Designing a nanobody against a Francisella S4 domain

The target is an S4 domain-containing protein from Francisella tularensis, possibly just one domain of it. The site spans loops and helices and mixes positively charged side chains with hydrophobic ones.

Target sequence: SNRFHQNIIMHPKEAGKRIDVAINEHFEHFSRAQIQKWLKEGSITVNGRATKTKHIVLGDEEVEINIDLLPTNVLIDEDINLKINFEDDDIIVIDKPVNM

The binder is a nanobody, with variable loops CDR1, CDR2 and CDR3, and starts as: QVQLVESGGRLVQTGGSLRLSCAASGDISSIELMGWFRQAPGKEREFVAAIDWEDGEPYYADSVAGRFTISRDNAKNTVALQMNSLKPEDTAIYYCAAMDEDSYFGDDGYWGQGTQVTVSS

The predicted pose of the binder on its target:
């Protein structure tokens, strides 16, 4: 399964940051745009509730991330430097993955 | 570019009240949040309060909740911080800050020059 499920607790030192920025600092491999999408759709919750992307962290909030990730087929095998302009979609649209 | 100008900092006695004001000008149509941070001597800058510019939802640090009130005046593009029941630990330089969708703490945000608040015992 490609489900990503994590819980994190915001530290009081993070107080004053936008929630989307604070989450992105904990998970640098996701884009901020993806985090914003997940917050808006409720796939990321703060203290068990959906919240707006500009919610201000106060500290000690429980953030739950429960998302389905696309398979790593958006990554091309290690021997092929794929030159696809997939950053337009942030998802590689190769429907025939080259899983090595 | 957004310019922020604070006013209202001064010396007050413990238990006193003080109102800070911050006026925003320039390219303000993209502002999503405005608020206040403070920095005491020898300490790191810390969050005090913020207000969502669109819906007016306020946020307060635990240390000031119940004593400070943030408010906005959309017609004048200002935010105010009413500070009641002041304590010596509230002594700090208070900075107005504004954030748009892409803003971060530090050099990426919009900051005023700061206004000194001193609470004497």

Numbering runs sequentially along each chain, and every mutation is in the binder. All structures, and all gains, losses and ties in binding, are computed rather than measured.

We begin in CDR2 with Tyr59→Phe, where the tyrosine rests against target His55, Ile56 and Leu58. Would this leave binding unaffected? No, binding is predicted to drop, so Tyr59 stays. Phenylalanine touches the same residues, so the contacts do not explain the loss, though the missing hydroxyl presumably matters.

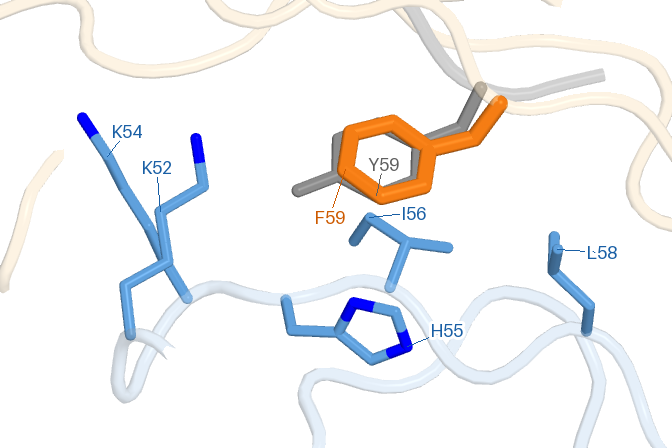
Tyr59→Phe near target His55, Ile56 and Leu58, with the old side chain gray, the new one orange and the target's residues blue. These views use one predicted model apiece and draw its polar contacts as dashes; the discussion ignores those that don't recur across predictions.

The next round pairs Met99→Glu and Glu101→Asp in CDR3. Met99 grazes target Gly16 and Arg18, and Glu101 has a backbone hydrogen bond with target Arg32. Is this variant predicted to bind more strongly? Yes, and both mutations are kept. Glu99 settles against Arg18, while Asp101 only brushes Arg32. Extra negative charge may suit these arginines, but neither mutation can take the credit alone.

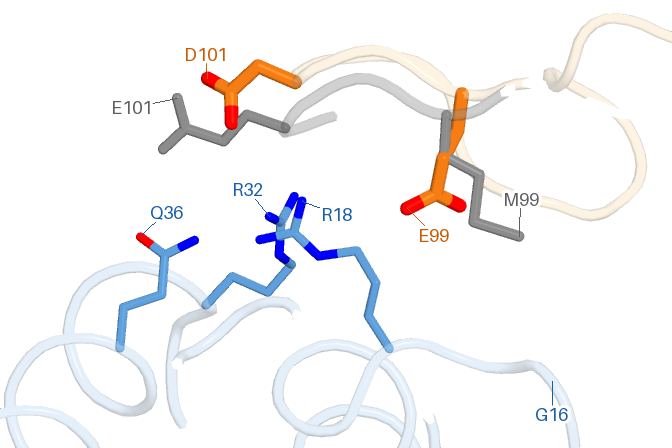
Met99→Glu and Glu101→Asp near target Arg18 and Arg32.

Asp101→Trp replaces that light touch on target Arg32 with a large ring. Is modelled binding tighter or looser than in the best design so far? Much looser, and Asp101 stays. Tryptophan leans on target Gln36, and binder Glu99 gains a salt bridge to target Arg18, but binder Tyr104 loses contact with that arginine. A bulky ring probably fits this polar patch poorly.

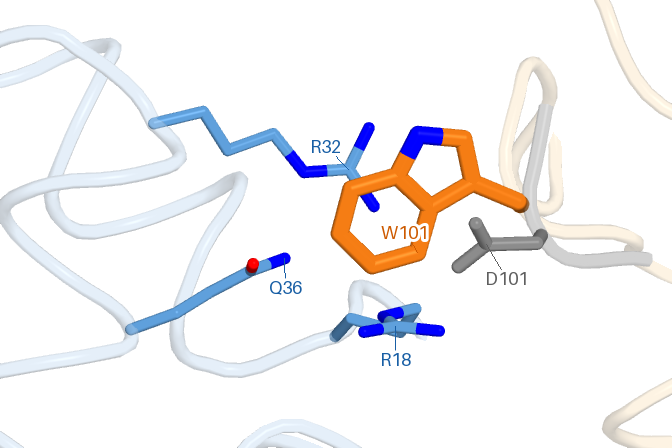
Asp101→Trp near target Arg18, Arg32 and Gln36.

Tyr104→Pro removes a CDR3 ring that touches target Arg18, Val21 and Arg32 and hydrogen-bonds to the last. How does it fare in the prediction? About equally, and it is not adopted. Proline keeps only Val21, while binder Glu99 bridges to Arg18 and binder Phe105 reaches target Ile56, perhaps making up the difference.

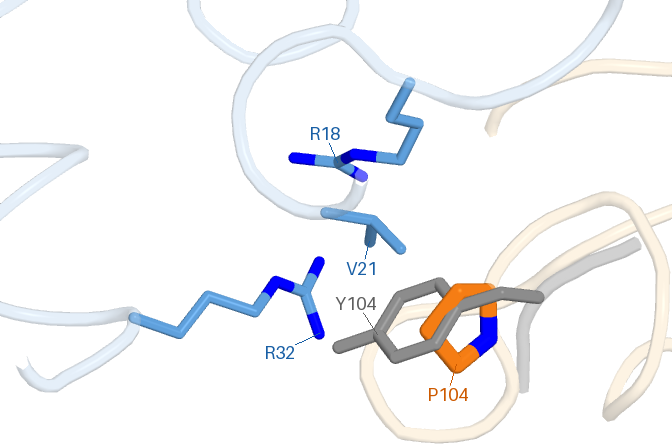
Tyr104→Pro near target Arg18, Val21 and Arg32.

In CDR1, Leu33→Asn changes a residue lying against target Arg18 and Ile56. Would binding stay the same? No, it is predicted to rise sharply, and Asn33 is carried forward. Asparagine still touches Ile56 and adds a hydrogen bond to the backbone of target Lys54. Binder Phe47 also reaches target Leu58, and binder Phe105 meets Ile56. The likely lesson is that an exposed backbone rewards a polar partner, which leucine's side chain cannot be.

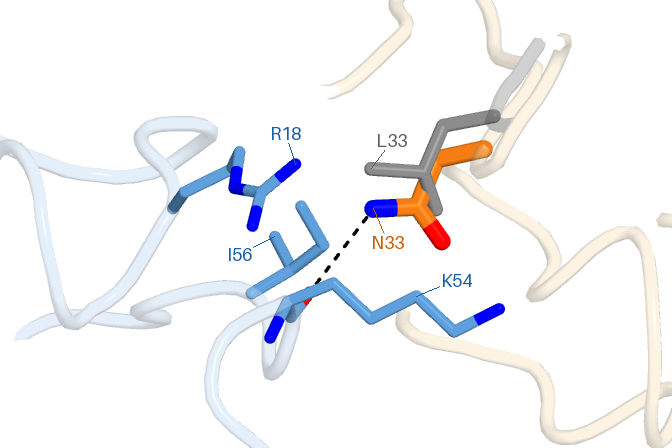
Leu33→Asn near target Arg18, Lys54 and Ile56.

Glu32→Asp now comes with Tyr104→Glu. Binder Glu32 forms a salt bridge with target Arg18, and Tyr104 touches target Arg18 and Val21. Is stronger binding expected? No, it appears weaker, and both are dropped. Asp32 keeps the bridge, while Glu104 touches Val21 but lies near target Glu25. Repulsion between those acids is a plausible cause, though the pairing leaves it unproven.

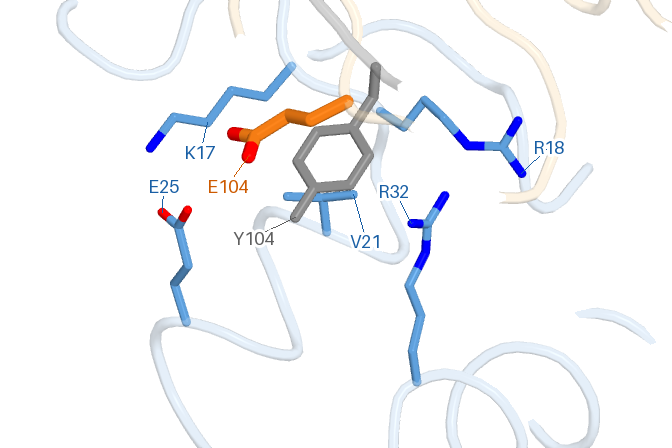
Tyr104→Glu near target Arg18, Val21 and Glu25.

Ser30→Ile alters a CDR1 residue with no lasting target contact. Does the modelled variant bind more or less avidly? About equally, so Ser30 remains. Isoleucine finds no partner either, which probably explains the tie.

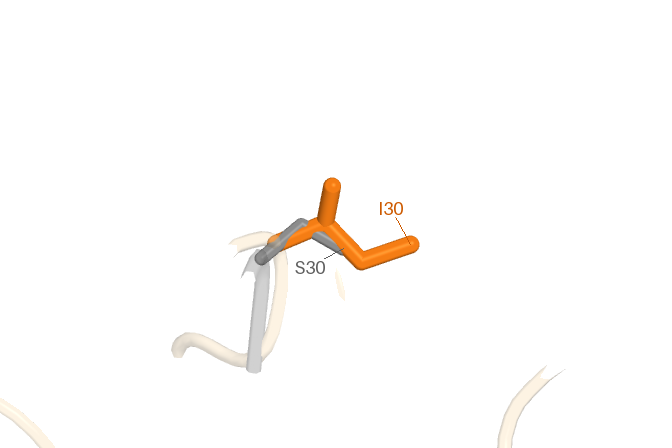
Ser30→Ile, with no target residue close enough to draw.

Tyr104→Pro returns alongside Gly106→Tyr. Tyr104 touches target Arg18 and Val21, while Gly106 has no steady partner. How does the pair compare with the best design so far? It is predicted to fare better, and both are kept. Proline holds the same contacts, and Tyr106 lies along target Gly16 and Lys17, hydrogen-bonding to the backbone of Ala15. Binder Tyr59 gains a hydrogen bond to target His55, though binder Glu57 loses its bridge to target Lys52. The new tyrosine may supply the gain by covering more of the loop, but it is never tested alone.

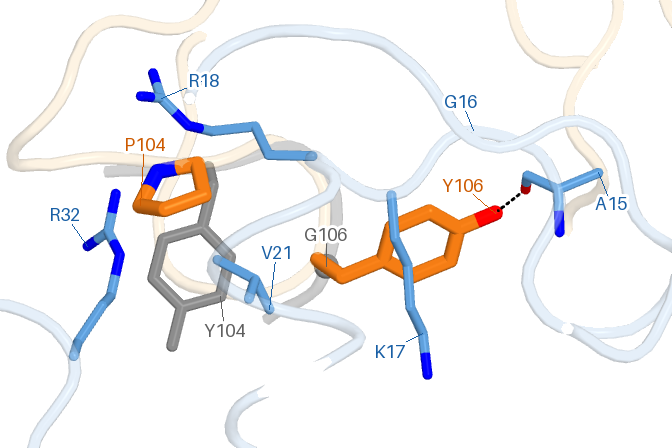
Tyr104→Pro and Gly106→Tyr near target Ala15, Gly16, Lys17, Arg18 and Val21.

Next come Glu32→Phe and Tyr59→Ile. Glu32 bridges to target Arg18 and touches Lys54, while Tyr59 hydrogen-bonds to target His55 and covers Ile56 and Leu58. Would binding be unaffected? No, it is predicted to fall steeply, and neither is kept. Phe32 touches the same neighbors without a salt bridge, and Ile59 loses His55. Bridges from binder Glu54 to target Lys54 and binder Asp101 to target Arg32 also vanish. Hydrophobic contact seems a poor substitute for these polar links.

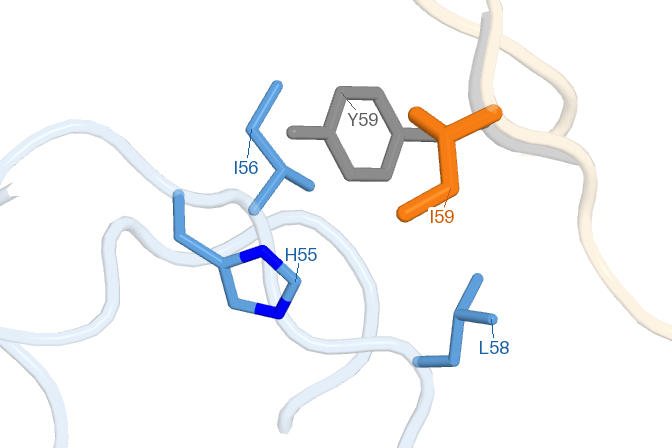
Tyr59→Ile near target His55, Ile56 and Leu58.

Asp100→Thr changes a CDR3 residue that only skims target Arg18. Is tighter binding predicted? No, it appears comparable, and Asp100 stays. Threonine is just as peripheral, suggesting that this charge contributes little.

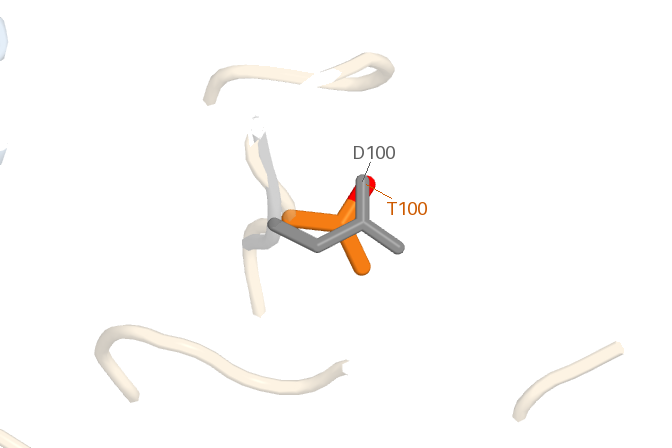
Asp100→Thr, with no target residue near enough to show.

Tyr59→Arg and Asp100→Trp follow, replacing the ring on target His55, Ile56 and Leu58 and the acid at the edge of target Arg18. Is computed binding more or less avid? Less avid, so both are discarded. Arg59 hydrogen-bonds to His55 and the Ile56 backbone, touches Leu58 and bridges to target Glu61, while Trp100 hardly meets Arg18. These attractive contacts do not explain the decline.

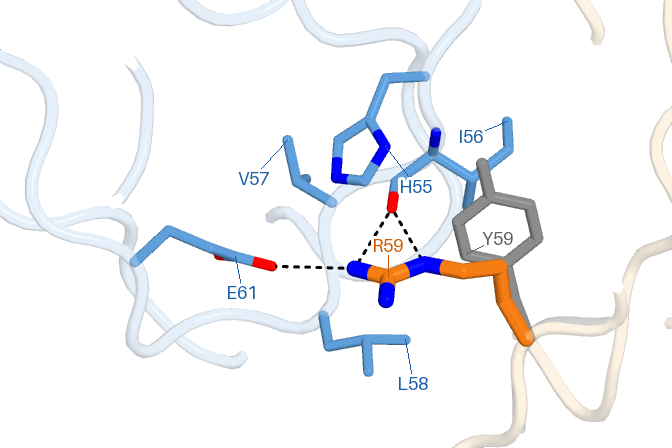
Tyr59→Arg near target His55, Ile56, Leu58 and Glu61.

Another round combines Glu32→Asp, at the contact with target Arg18 and Lys54, and Asp108→Asn, at a CDR3 position with no steady target contact. How does it fare in the model? Far worse, and it is set aside. Asp32 keeps its partners and Asn108 gains none, yet binder Asp101 loses its salt bridge to target Arg32 and hydrogen bond to Gln36. An indirect shift in CDR3 may be responsible.

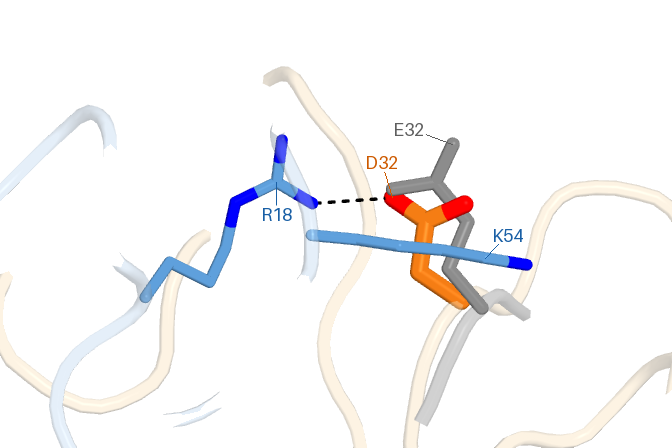
Glu32→Asp near target Arg18 and Lys54.

What about Glu32→Asp alone, at that same contact with target Arg18 and Lys54: is binding unaffected? Yes, essentially, by prediction, and Glu32 stays. The shorter acid preserves both interactions. The previous loss therefore points to Asp108→Asn, alone or in combination.

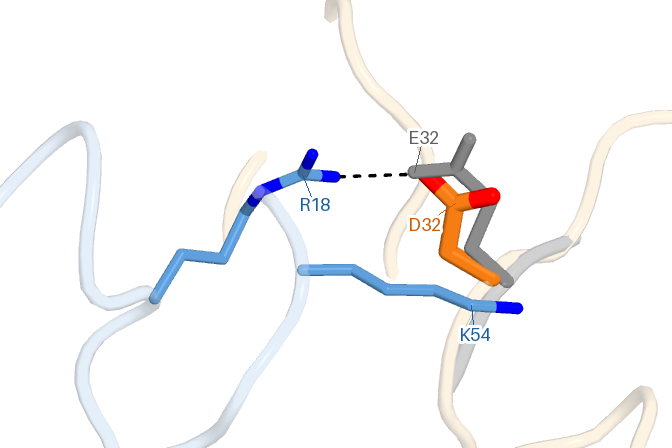
Glu32→Asp as a single mutation, beside target Arg18 and Lys54.

Tyr59→Arg is now paired with Asp101→Asn. Tyr59 holds target His55, Ile56 and Leu58. Asp101 bridges to target Arg18 and Arg32 and hydrogen-bonds to Gln36, but sits near the like-charged Asp20. Is stronger binding expected? No, it appears comparable, and neither is adopted. Arg59 repeats its earlier contacts, Asn101 hydrogen-bonds to Arg32 and Gln36, and binder Glu99 bridges to Arg18. Relief from repulsion may offset the lost bridges.

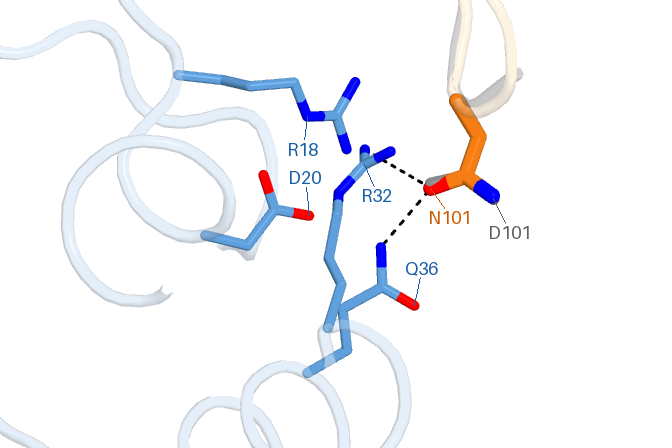
Asp101→Asn near target Arg18, Asp20, Arg32 and Gln36.

Asn33→Val and Asp52→Gln come next. Asn33 hydrogen-bonds to the backbone of target Lys54, and binder Asp52 forms salt bridges with target Lys52 and Lys54. Is predicted binding tighter or looser? Far looser, and both are rejected. Val33 merely touches target Ile56, while Gln52 trades the bridges for hydrogen bonds. Losing either the Asn33 bond or the charge could be to blame, even though other binder acids form new bridges to these lysines.

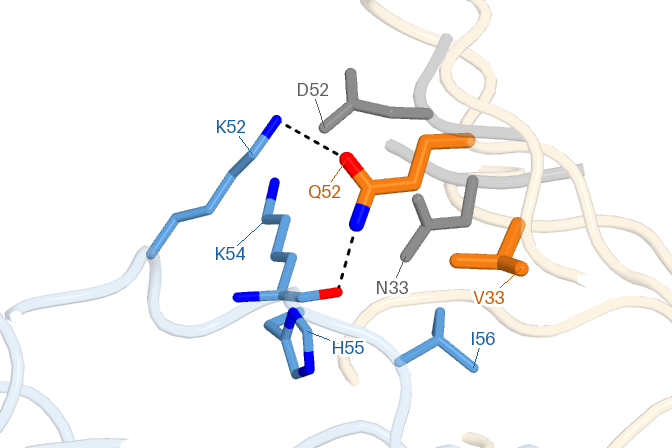
Asn33→Val and Asp52→Gln near target Lys52, Lys54 and Ile56.

Asp100→Asn and Asp101→Asn neutralize the acid skimming target Arg18 and the one bridging to target Arg18 and Arg32. How does this compare with the best design so far? Predicted binding is about equal, so the aspartates stay. Asn100 remains peripheral, Asn101 hydrogen-bonds to Arg32 and target Gln36, and binder Glu99 again bridges to Arg18. Polar contact seems sufficient here without the charge.

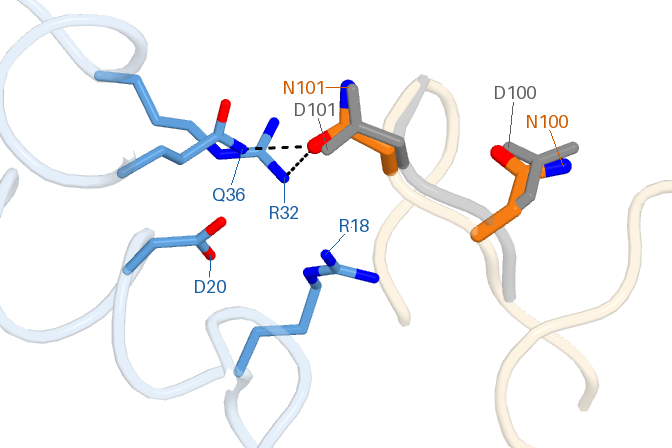
Asp100→Asn and Asp101→Asn near target Arg18, Asp20, Arg32 and Gln36.

The best design overall carries Leu33→Asn, Met99→Glu, Glu101→Asp, Tyr104→Pro and Gly106→Tyr. It has a confidently modelled interface and is predicted to bind far better than the start.

Its sequence is: QVQLVESGGRLVQTGGSLRLSCAASGDISSIENMGWFRQAPGKEREFVAAIDWEDGEPYYADSVAGRFTISRDNAKNTVALQMNSLKPEDTAIYYCAAEDDDSPFYDDGYWGQGTQVTVSS

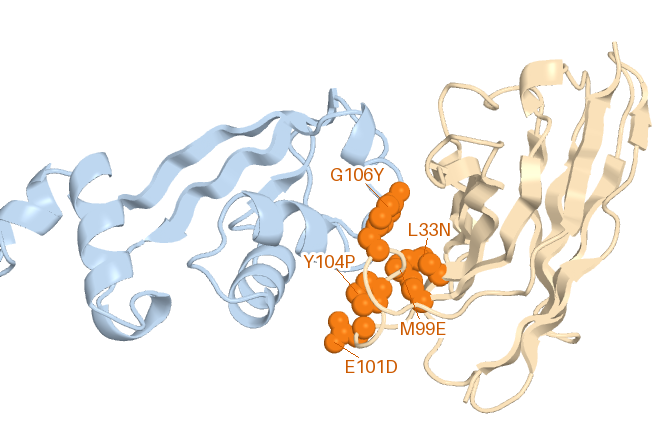
The final complex, with the target pale blue, the binder pale orange and side chains that differ from the start as orange spheres.

What does this target want? The predictions favor acids facing its positive charges: binder Glu32 or Asp32 and Glu99 by target Arg18, and binder Asp52, Glu54 and Asp55 by target Lys52 and Lys54. They favor hydrogen bonds to its backbone, above all from binder Asn33 and probably from Tyr106. Binder Phe47 and Tyr59 cover target Ile56 and Leu58, and no variant replacing Tyr59 does better. Binder position 101 suits a small polar residue, aspartate or asparagine, while position 104 accepts proline or tyrosine against target Val21.

The predictions argue against tryptophan at binder position 101, phenylalanine at 59 and leucine at 33. Less certainly, since these changes come in pairs, they discourage an acid near target Glu25 and the loss of charge at binder positions 32, 52 or 108.